Q: The target is cell division protein ZapA from Planctobacterium marinum: MTVSKTQFINLFGRQYKVRCPSGEETVLKQTEDLLNQQLQATKKGSGLTNREDIIMMTALNLCRSIVEQQEKDKAAAKHLAESQAAAMVNPPQKELNKRTGGSAIADAASKASQFLKEKRP

The starting design is a 69-residue minibinder: EIEIDWEKAKKLFSKLEKKLKKKGPKKSRKFYRRLAQALGLLYIILEGEDASEEAVKAFEEIIEKAIEE

Computed backbone of the complex, before any changes:
């Protein structure tokens, strides 16, 4: 049986009650800090003032961060495989300017933008 | 006054977390877990602020699009 305790977090100037199991307090605090950083960055970068809109754009930005990490992981795995295959020579690194992946994020961004334009029921 | 259940927030996007962990290296697992948990908390906050059903649905679609990759 997990003991839960009510805590308060502050997100974007509003306080929320959160029931948090014992042992999860640090993760909850880290999540609060992460979200506040992201929410503030979204408001600053977008000029949006509506909380729903800011939350939506923040969700999109979190998804962008996920896709970027996946692309980094894919690139690292590819580079390792190429190095193992080319055991004799490591040529000078070239900057890779190719964009890979991200089409799903572009679709999500388009949907979010459409929603923002059509904020009427 | 709505009290958020942290365990519920953590579980909302656990399927996303599991998919990302399968595709990526072990060293990225903490990153994916943290972001999935953040998305779960953000979703519950959106619902608790009487957001329109359209906003909640758009949130879900953003996440689903990201998962398709």
């Amino acid at each position: 049986m997990t003991v839960s305790k009510t805590q308060f977090i502050n997100l974007f100037g509003r306080q929320y009650k959160v029931r948090c199991p014992s042992g999860e307090e640090t993760v909850l605090k880290q999540t609060e800090d992460l979200l506040n950083q992201q929410l503030q960055a979204t408001k600053k970068g977008s000029g949006l003032t509506n909380r729903e809109d800011i939350i939506m754009m923040t969700a999109l930005n979190l998804c962008r961060s996920i896709v970027e990490q996946q692309e980094k992981d894919k690139a690292a795995a590819k580079h390792l495989a190429e190095s193992q295959a080319a055991a004799m020579v490591n040529p000078p690194q070239k900057e890779l300017n190719k964009r890979t992946g991200g089409s799903a994020i572009a679709d999500a961004a388009s949907k979010a933008s459409q929603f923002l334009k059509e904020k009427r029921p | 006054e709505i009290e958020i259940d942290w365990e519920k927030a953590k579980k909302l996007f656990s399927k996303l977390e599991k998919k990302l962990k399968k595709k990526g290296p072990k060293k990225s697992r903490k990153f994916y877990r943290r972001l999935a948990q953040a998305l779960g908390l953000l979703y519950i906050i959106l619902e608790g602020e009487d957001a329109s059903e359209e906003a909640v649905k758009a949130f879900e679609e953003i996440i689903e699009k990201a998962i398709e990759e």

Where does it sit?

A: Its opening loop pairs with a ZapA strand at Lys17 and Arg19, and its three helices cover a largely hydrophobic helical surface with charged edges. All structures and binding outcomes here are predicted, not measured.

Q: How would you characterise the impact of Asp5Glu, Ala58Gly and Glu69Asp on the bound state?

A: It is predicted to be about unaltered, so the start remains the incumbent, our best design so far. Position 5 loses its salt bridge to target Arg19, while 58 and 69 let go of target Phe115 and Ala104. Those contacts seem dispensable.

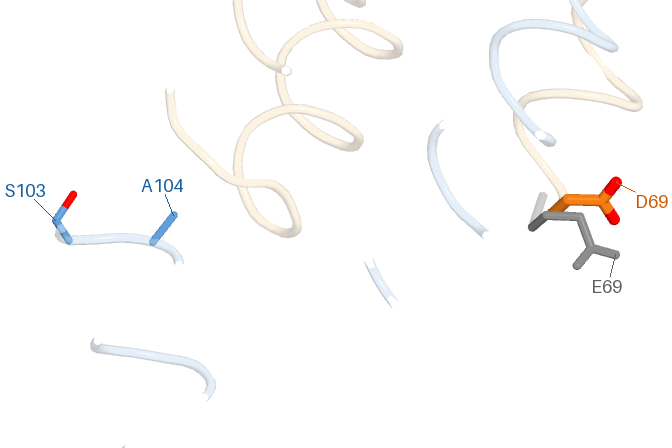
Glu69Asp by target Ser103 and Ala104, with the old side chain gray, the new one orange and target residues blue. These views use one predicted model apiece and draw its polar contacts as dashes; only those that persist from model to model count as bonds in the text.

Q: I'm tempted to drop Phe13Arg. Would that mean missing a better binder?

A: No, drop it; predicted binding declines. Neither residue makes steady contact with ZapA, so direct contacts don't explain this. A charge in helix 1 may disturb the binder's own packing.

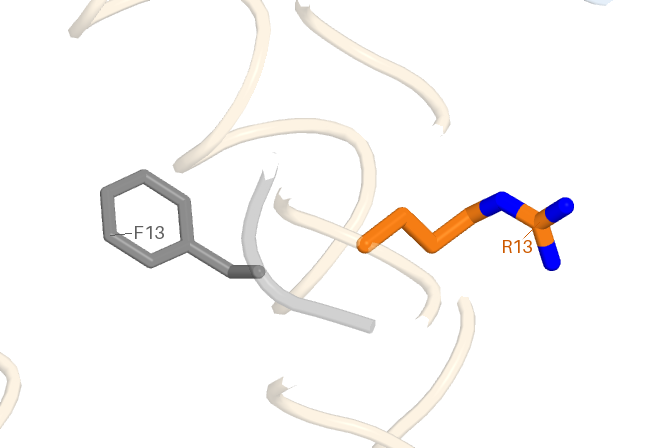
Phe13Arg, with the old binder laid onto the new pose.

Q: Consider Glu3Trp, Tyr32Leu and Ile63Leu. Do they raise, lower or preserve binding?

A: They lower it in the prediction. Leucine at 32 in helix 2 lacks the hydroxyl for bonding to target Asp73 and no longer reaches target Gln70. Position 3 loses its hydrogen bond to target Thr6, while 63 hardly meets ZapA either way. No single swap can be blamed.

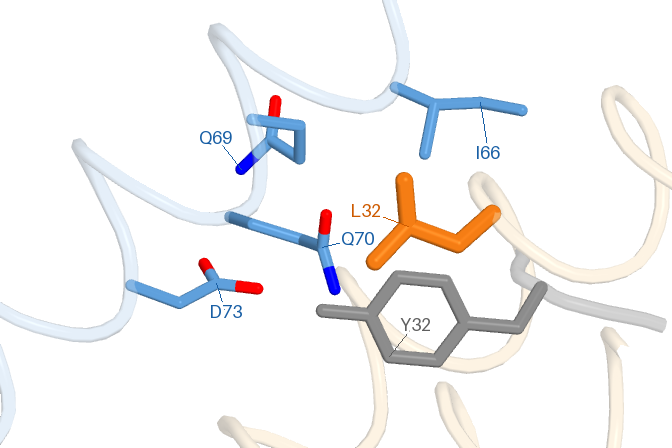
Tyr32Leu with target Ile66, Gln69, Gln70 and Asp73.

Q: Do Glu7Asp, Lys23Ile and Leu42Ile cost us anything?

A: Yes, a great deal of predicted binding. Positions 7 and 23 keep similar contacts. Leu42 in helix 2 nestles among target Leu35, Ile55, Thr58 and Ala59, whereas isoleucine reaches only the first and last. Branching nearer the backbone may fit this pocket poorly, though that swap isn't isolated.

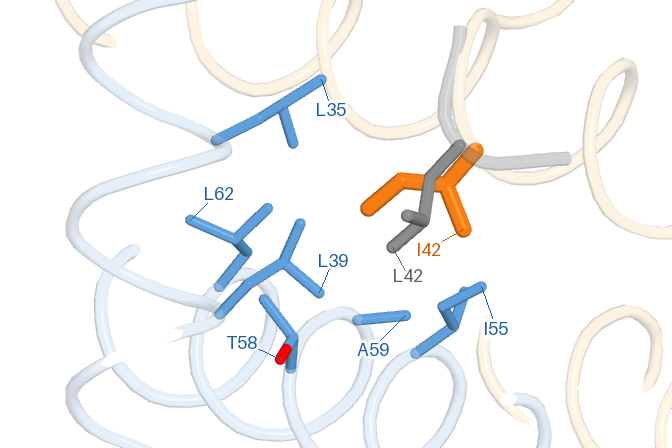
Leu42Ile among target Leu35, Ile55, Thr58 and Ala59.

Q: Does the candidate with Lys23Thr, Phe31Gln and Arg34Tyr help or hurt?

A: It is predicted to hurt badly, and cannot be placed reliably on ZapA. It gives up the Phe31 ring lying against target Ser65 and Gln69, and the arginine bonded to target Gln30. Either loss could matter.

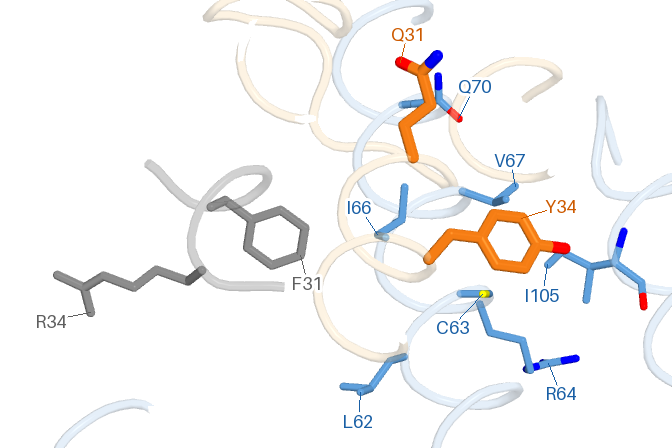
Phe31Gln and Arg34Tyr laid onto the earlier pose, near target Leu62, Ile66 and Gln70.

Q: What does Ala58Leu do to the bound state?

A: Its computed stability is about the same, and the incumbent stays. From helix 3, leucine adds target Met56, Lys111 and Ala112 to the existing Phe115 contact. Touching more surface need not improve a design.

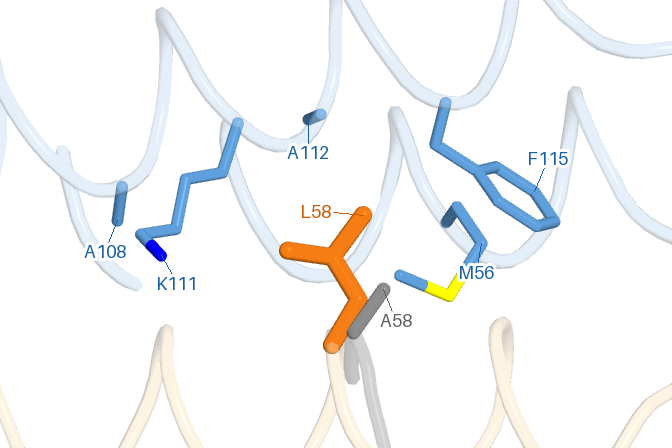
Ala58Leu with target Met56, Lys111, Ala112 and Phe115.

Q: Would skipping Ile62Leu mean missing a better binder?

A: No, predicted binding falls sharply. Ile62 in helix 3 rests against target Met56, Leu60 and Ala108, while the leucine version finds no dependable placement. The two are equal in size and similarly greasy, so shape is the likely problem.

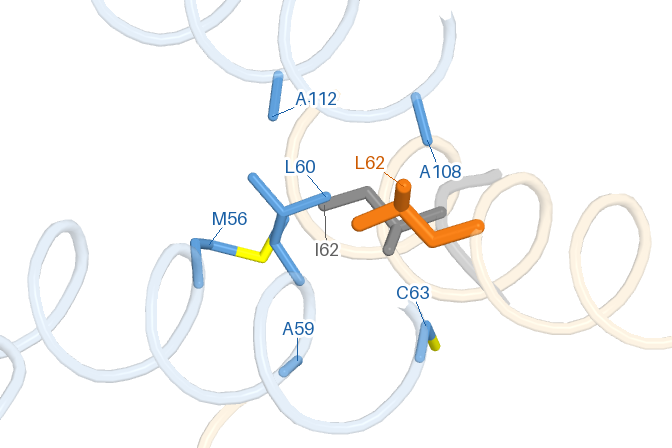
Ile62Leu near target Met56, Leu60, Cys63 and Ala108.

Q: Does Leu35Gln raise, lower or preserve binding?

A: It is expected to preserve it, leaving the incumbent in place. Glutamine in helix 2 still touches target Ile66, and exchanges contact with target Ser65 for a hydrogen bond to the backbone of target Leu62. A large hydrophobic residue seems unnecessary here.

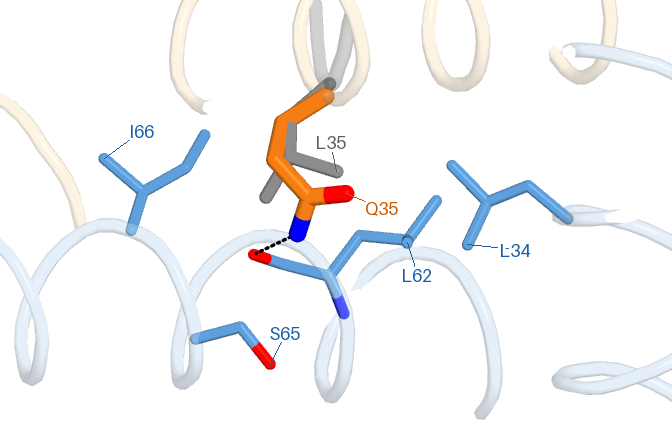
Leu35Gln with target Leu62, Ser65 and Ile66.

Q: Is there a cost to Leu39Val, Ile45Tyr and Lys65Met?

A: Yes, a large predicted loss, with no trustworthy bound structure. In the incumbent, Leu39 meets target Ala59 and Leu62, Ile45 meets target Leu11 and Tyr16, and Lys65 meets target Asp107. Valine may leave a gap or tyrosine may crowd its neighbours, but the effects can't be separated.

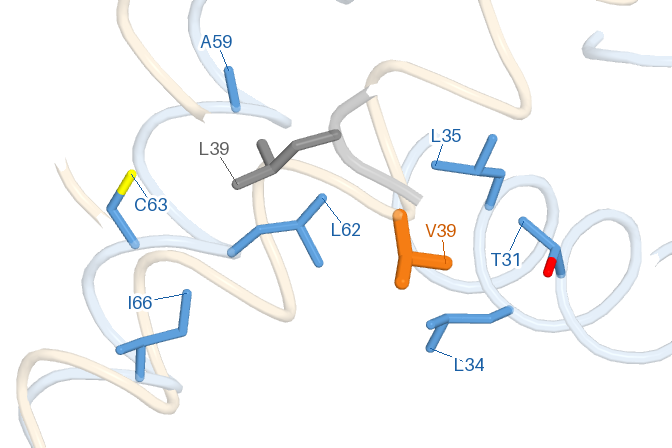
Leu39Val laid onto the earlier pose, near target Ala59, Leu62 and Cys63.

Q: Do Leu46Phe, Ala58Leu and Glu69Asn help or hurt?

A: They help predicted binding, and this candidate becomes the incumbent. Phe46 in helix 2 keeps target Glu52 and Ile55 and adds Met56, whose flexible, sulfur-bearing chain suits an aromatic ring. Binder Leu58 reaches that methionine too, while Asn69 only grazes target Lys74. Since Ala58Leu alone changes little, the gain probably needs at least one of the others.

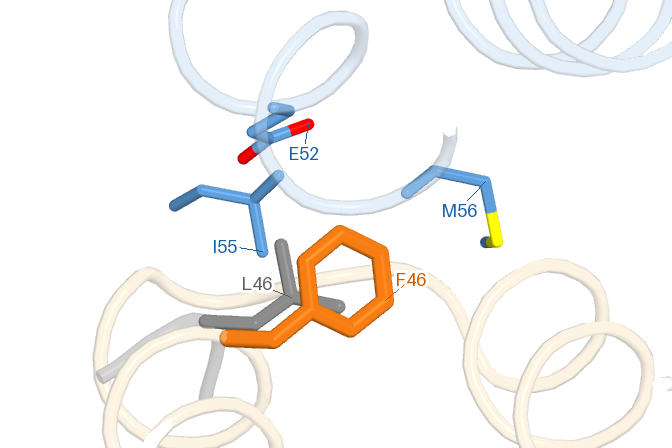
Leu46Phe with target Glu52, Ile55 and Met56.

Q: How do Glu1Tyr, Ile2Val and Pro25Phe affect the new incumbent's bound state?

A: It is modelled as destabilised. Tyr1 leans on target Lys17, Val2 merely brushes it, and Phe25 keeps the contact with target Asp73, so the contacts offer no explanation. Losing proline might loosen the loop before helix 2.

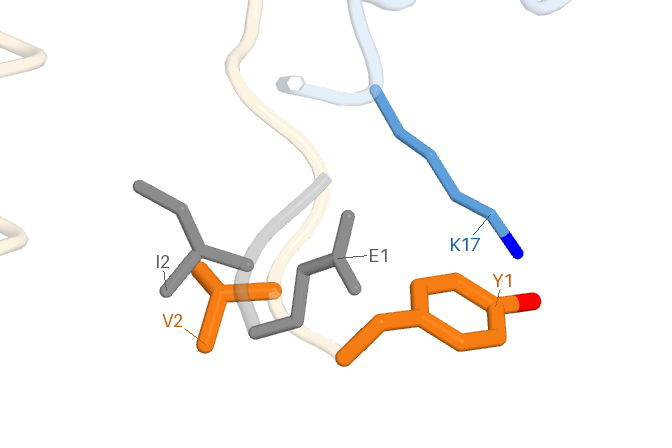
Glu1Tyr and Ile2Val by target Lys17, with the old binder laid onto the new pose.

Q: If I drop Ile62Met, do I miss an improvement?

A: No, it is predicted to bind about the same, so Ile62 stays. Methionine keeps target Leu60 and trades target Cys63 for Met56 and Ala108. Its unbranched chain may adapt where leucine cannot, although those two swaps are made on different incumbents.

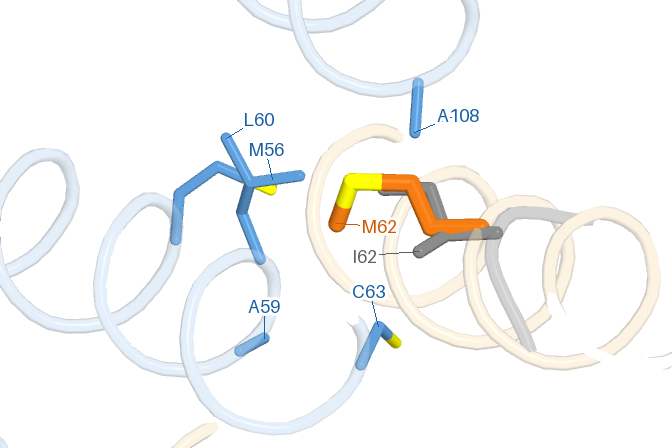
Ile62Met among target Met56, Leu60, Cys63 and Ala108.

Q: Consider Trp6Tyr. Does binding rise, fall or hold?

A: It is computed to fall. Trp6 in helix 1 spreads across a patch including target Pro21, Val27, Leu28 and Thr31. Tyrosine still hydrogen-bonds to target Glu24 but loses the last three, and backbone pairing with target Arg19 goes too. The smaller ring probably cannot span both strand and helix.

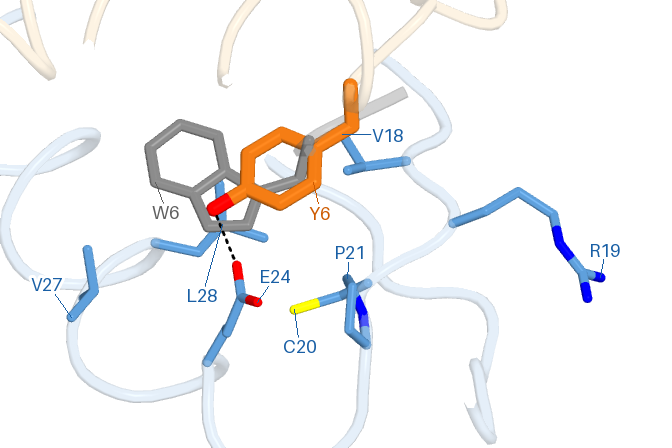
Trp6Tyr with target Arg19, Pro21, Glu24, Val27 and Leu28.

Q: Do Ile2Leu, Leu35Gln and Glu49Asp cost us anything?

A: No, predicted binding improves, and all three enter the incumbent. Asp49 in helix 2 keeps the salt bridges to target Arg14 and Arg51 and the hydrogen bond to target Tyr16, and now also sits against Arg14 and Tyr16. A shorter acid may suit this basic patch. Binder Leu2 makes only glancing contact and Leu35Gln alone is neutral on the starting design, but credit remains uncertain.

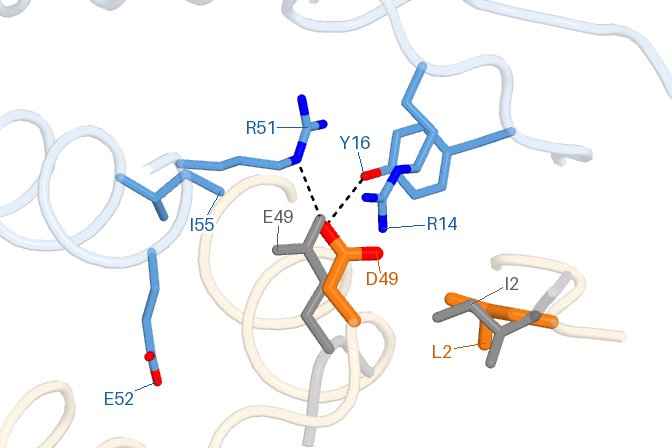
Glu49Asp and Ile2Leu with target Arg14, Tyr16 and Arg51.

Q: Do Gly24Asn, Tyr32Gln and Ala51Gly help or hurt?

A: They are expected to hurt greatly. Gln32 loses the hydrogen bond to target Asp73 and scarcely reaches target Ile66 and Gln70, while binder Leu20, Pro25 and Phe31 also shed contacts. Suspicion again falls on removing Tyr32, though both loop swaps involve glycine and could alter the backbone.

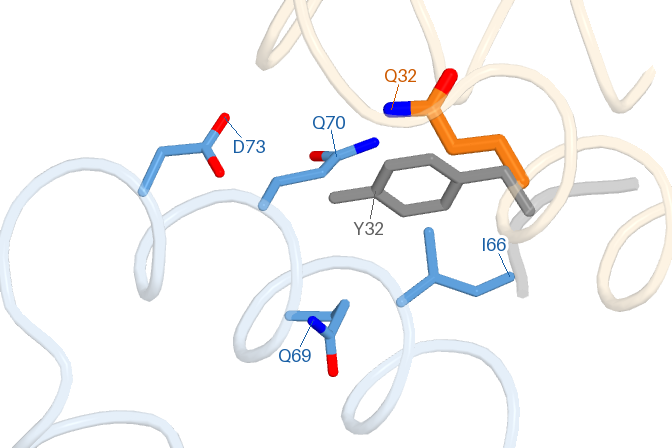
Tyr32Gln with target Ile66, Gln69, Gln70 and Asp73.

Q: How would you characterise the bound state with Gln35Ala?

A: It is predicted to be stabilised, making this the incumbent. Alanine still touches target Ile66, while binder Leu20 exchanges packing for a backbone hydrogen bond with target Gln70, which binder Lys22 now meets as well. Hydrogen bonds to target Thr6 and Glu24 disappear. A small, helix-favoring residue may let the surfaces settle together.

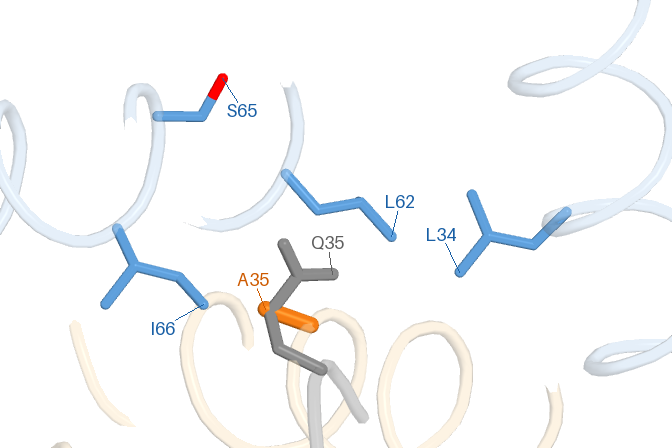
Gln35Ala with target Leu34, Leu62, Ser65 and Ile66.

Q: Which design is best overall?

A: That one, predicted to bind far better than the start. It carries Ile2Leu, Leu35Ala, Leu46Phe, Glu49Asp, Ala58Leu and Glu69Asn: ELEIDWEKAKKLFSKLEKKLKKKGPKKSRKFYRRAAQALGLLYIIFEGDDASEEAVKLFEEIIEKAIEN

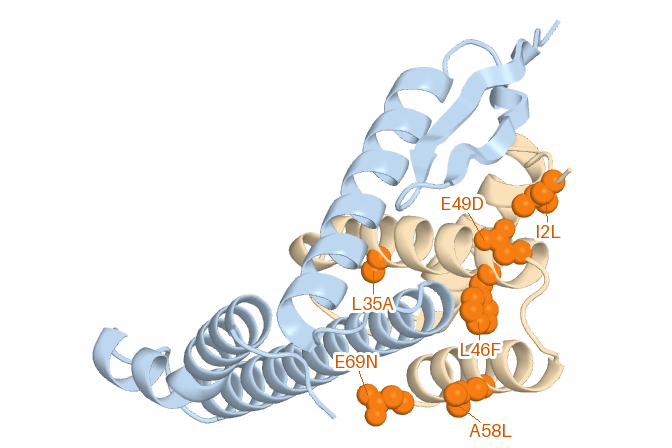
The whole final complex, target pale blue and binder pale orange, with side chains that differ from the start as orange spheres.

Q: So what does ZapA want from a binder?

A: The predictions favor backbone pairing through binder Ile4 and Trp6, with tryptophan's broad ring beside the target strand. Along helix 2 they favor a hydrophobic face of Leu39, Leu42 and Ile45, a small residue at 35, and aromatics at 31 and 32, with a hydroxyl for target Asp73. Phe46 near target Met56 and Asp49 between the target's arginines belong to improved candidates. Apart from position 35, that helix 2 advice rests on grouped swaps.

At binder position 62, isoleucine or methionine serves. The predictions argue against leucine there, tyrosine at 6 and arginine at 13: even similar side chains, or ones away from the interface, can be costly.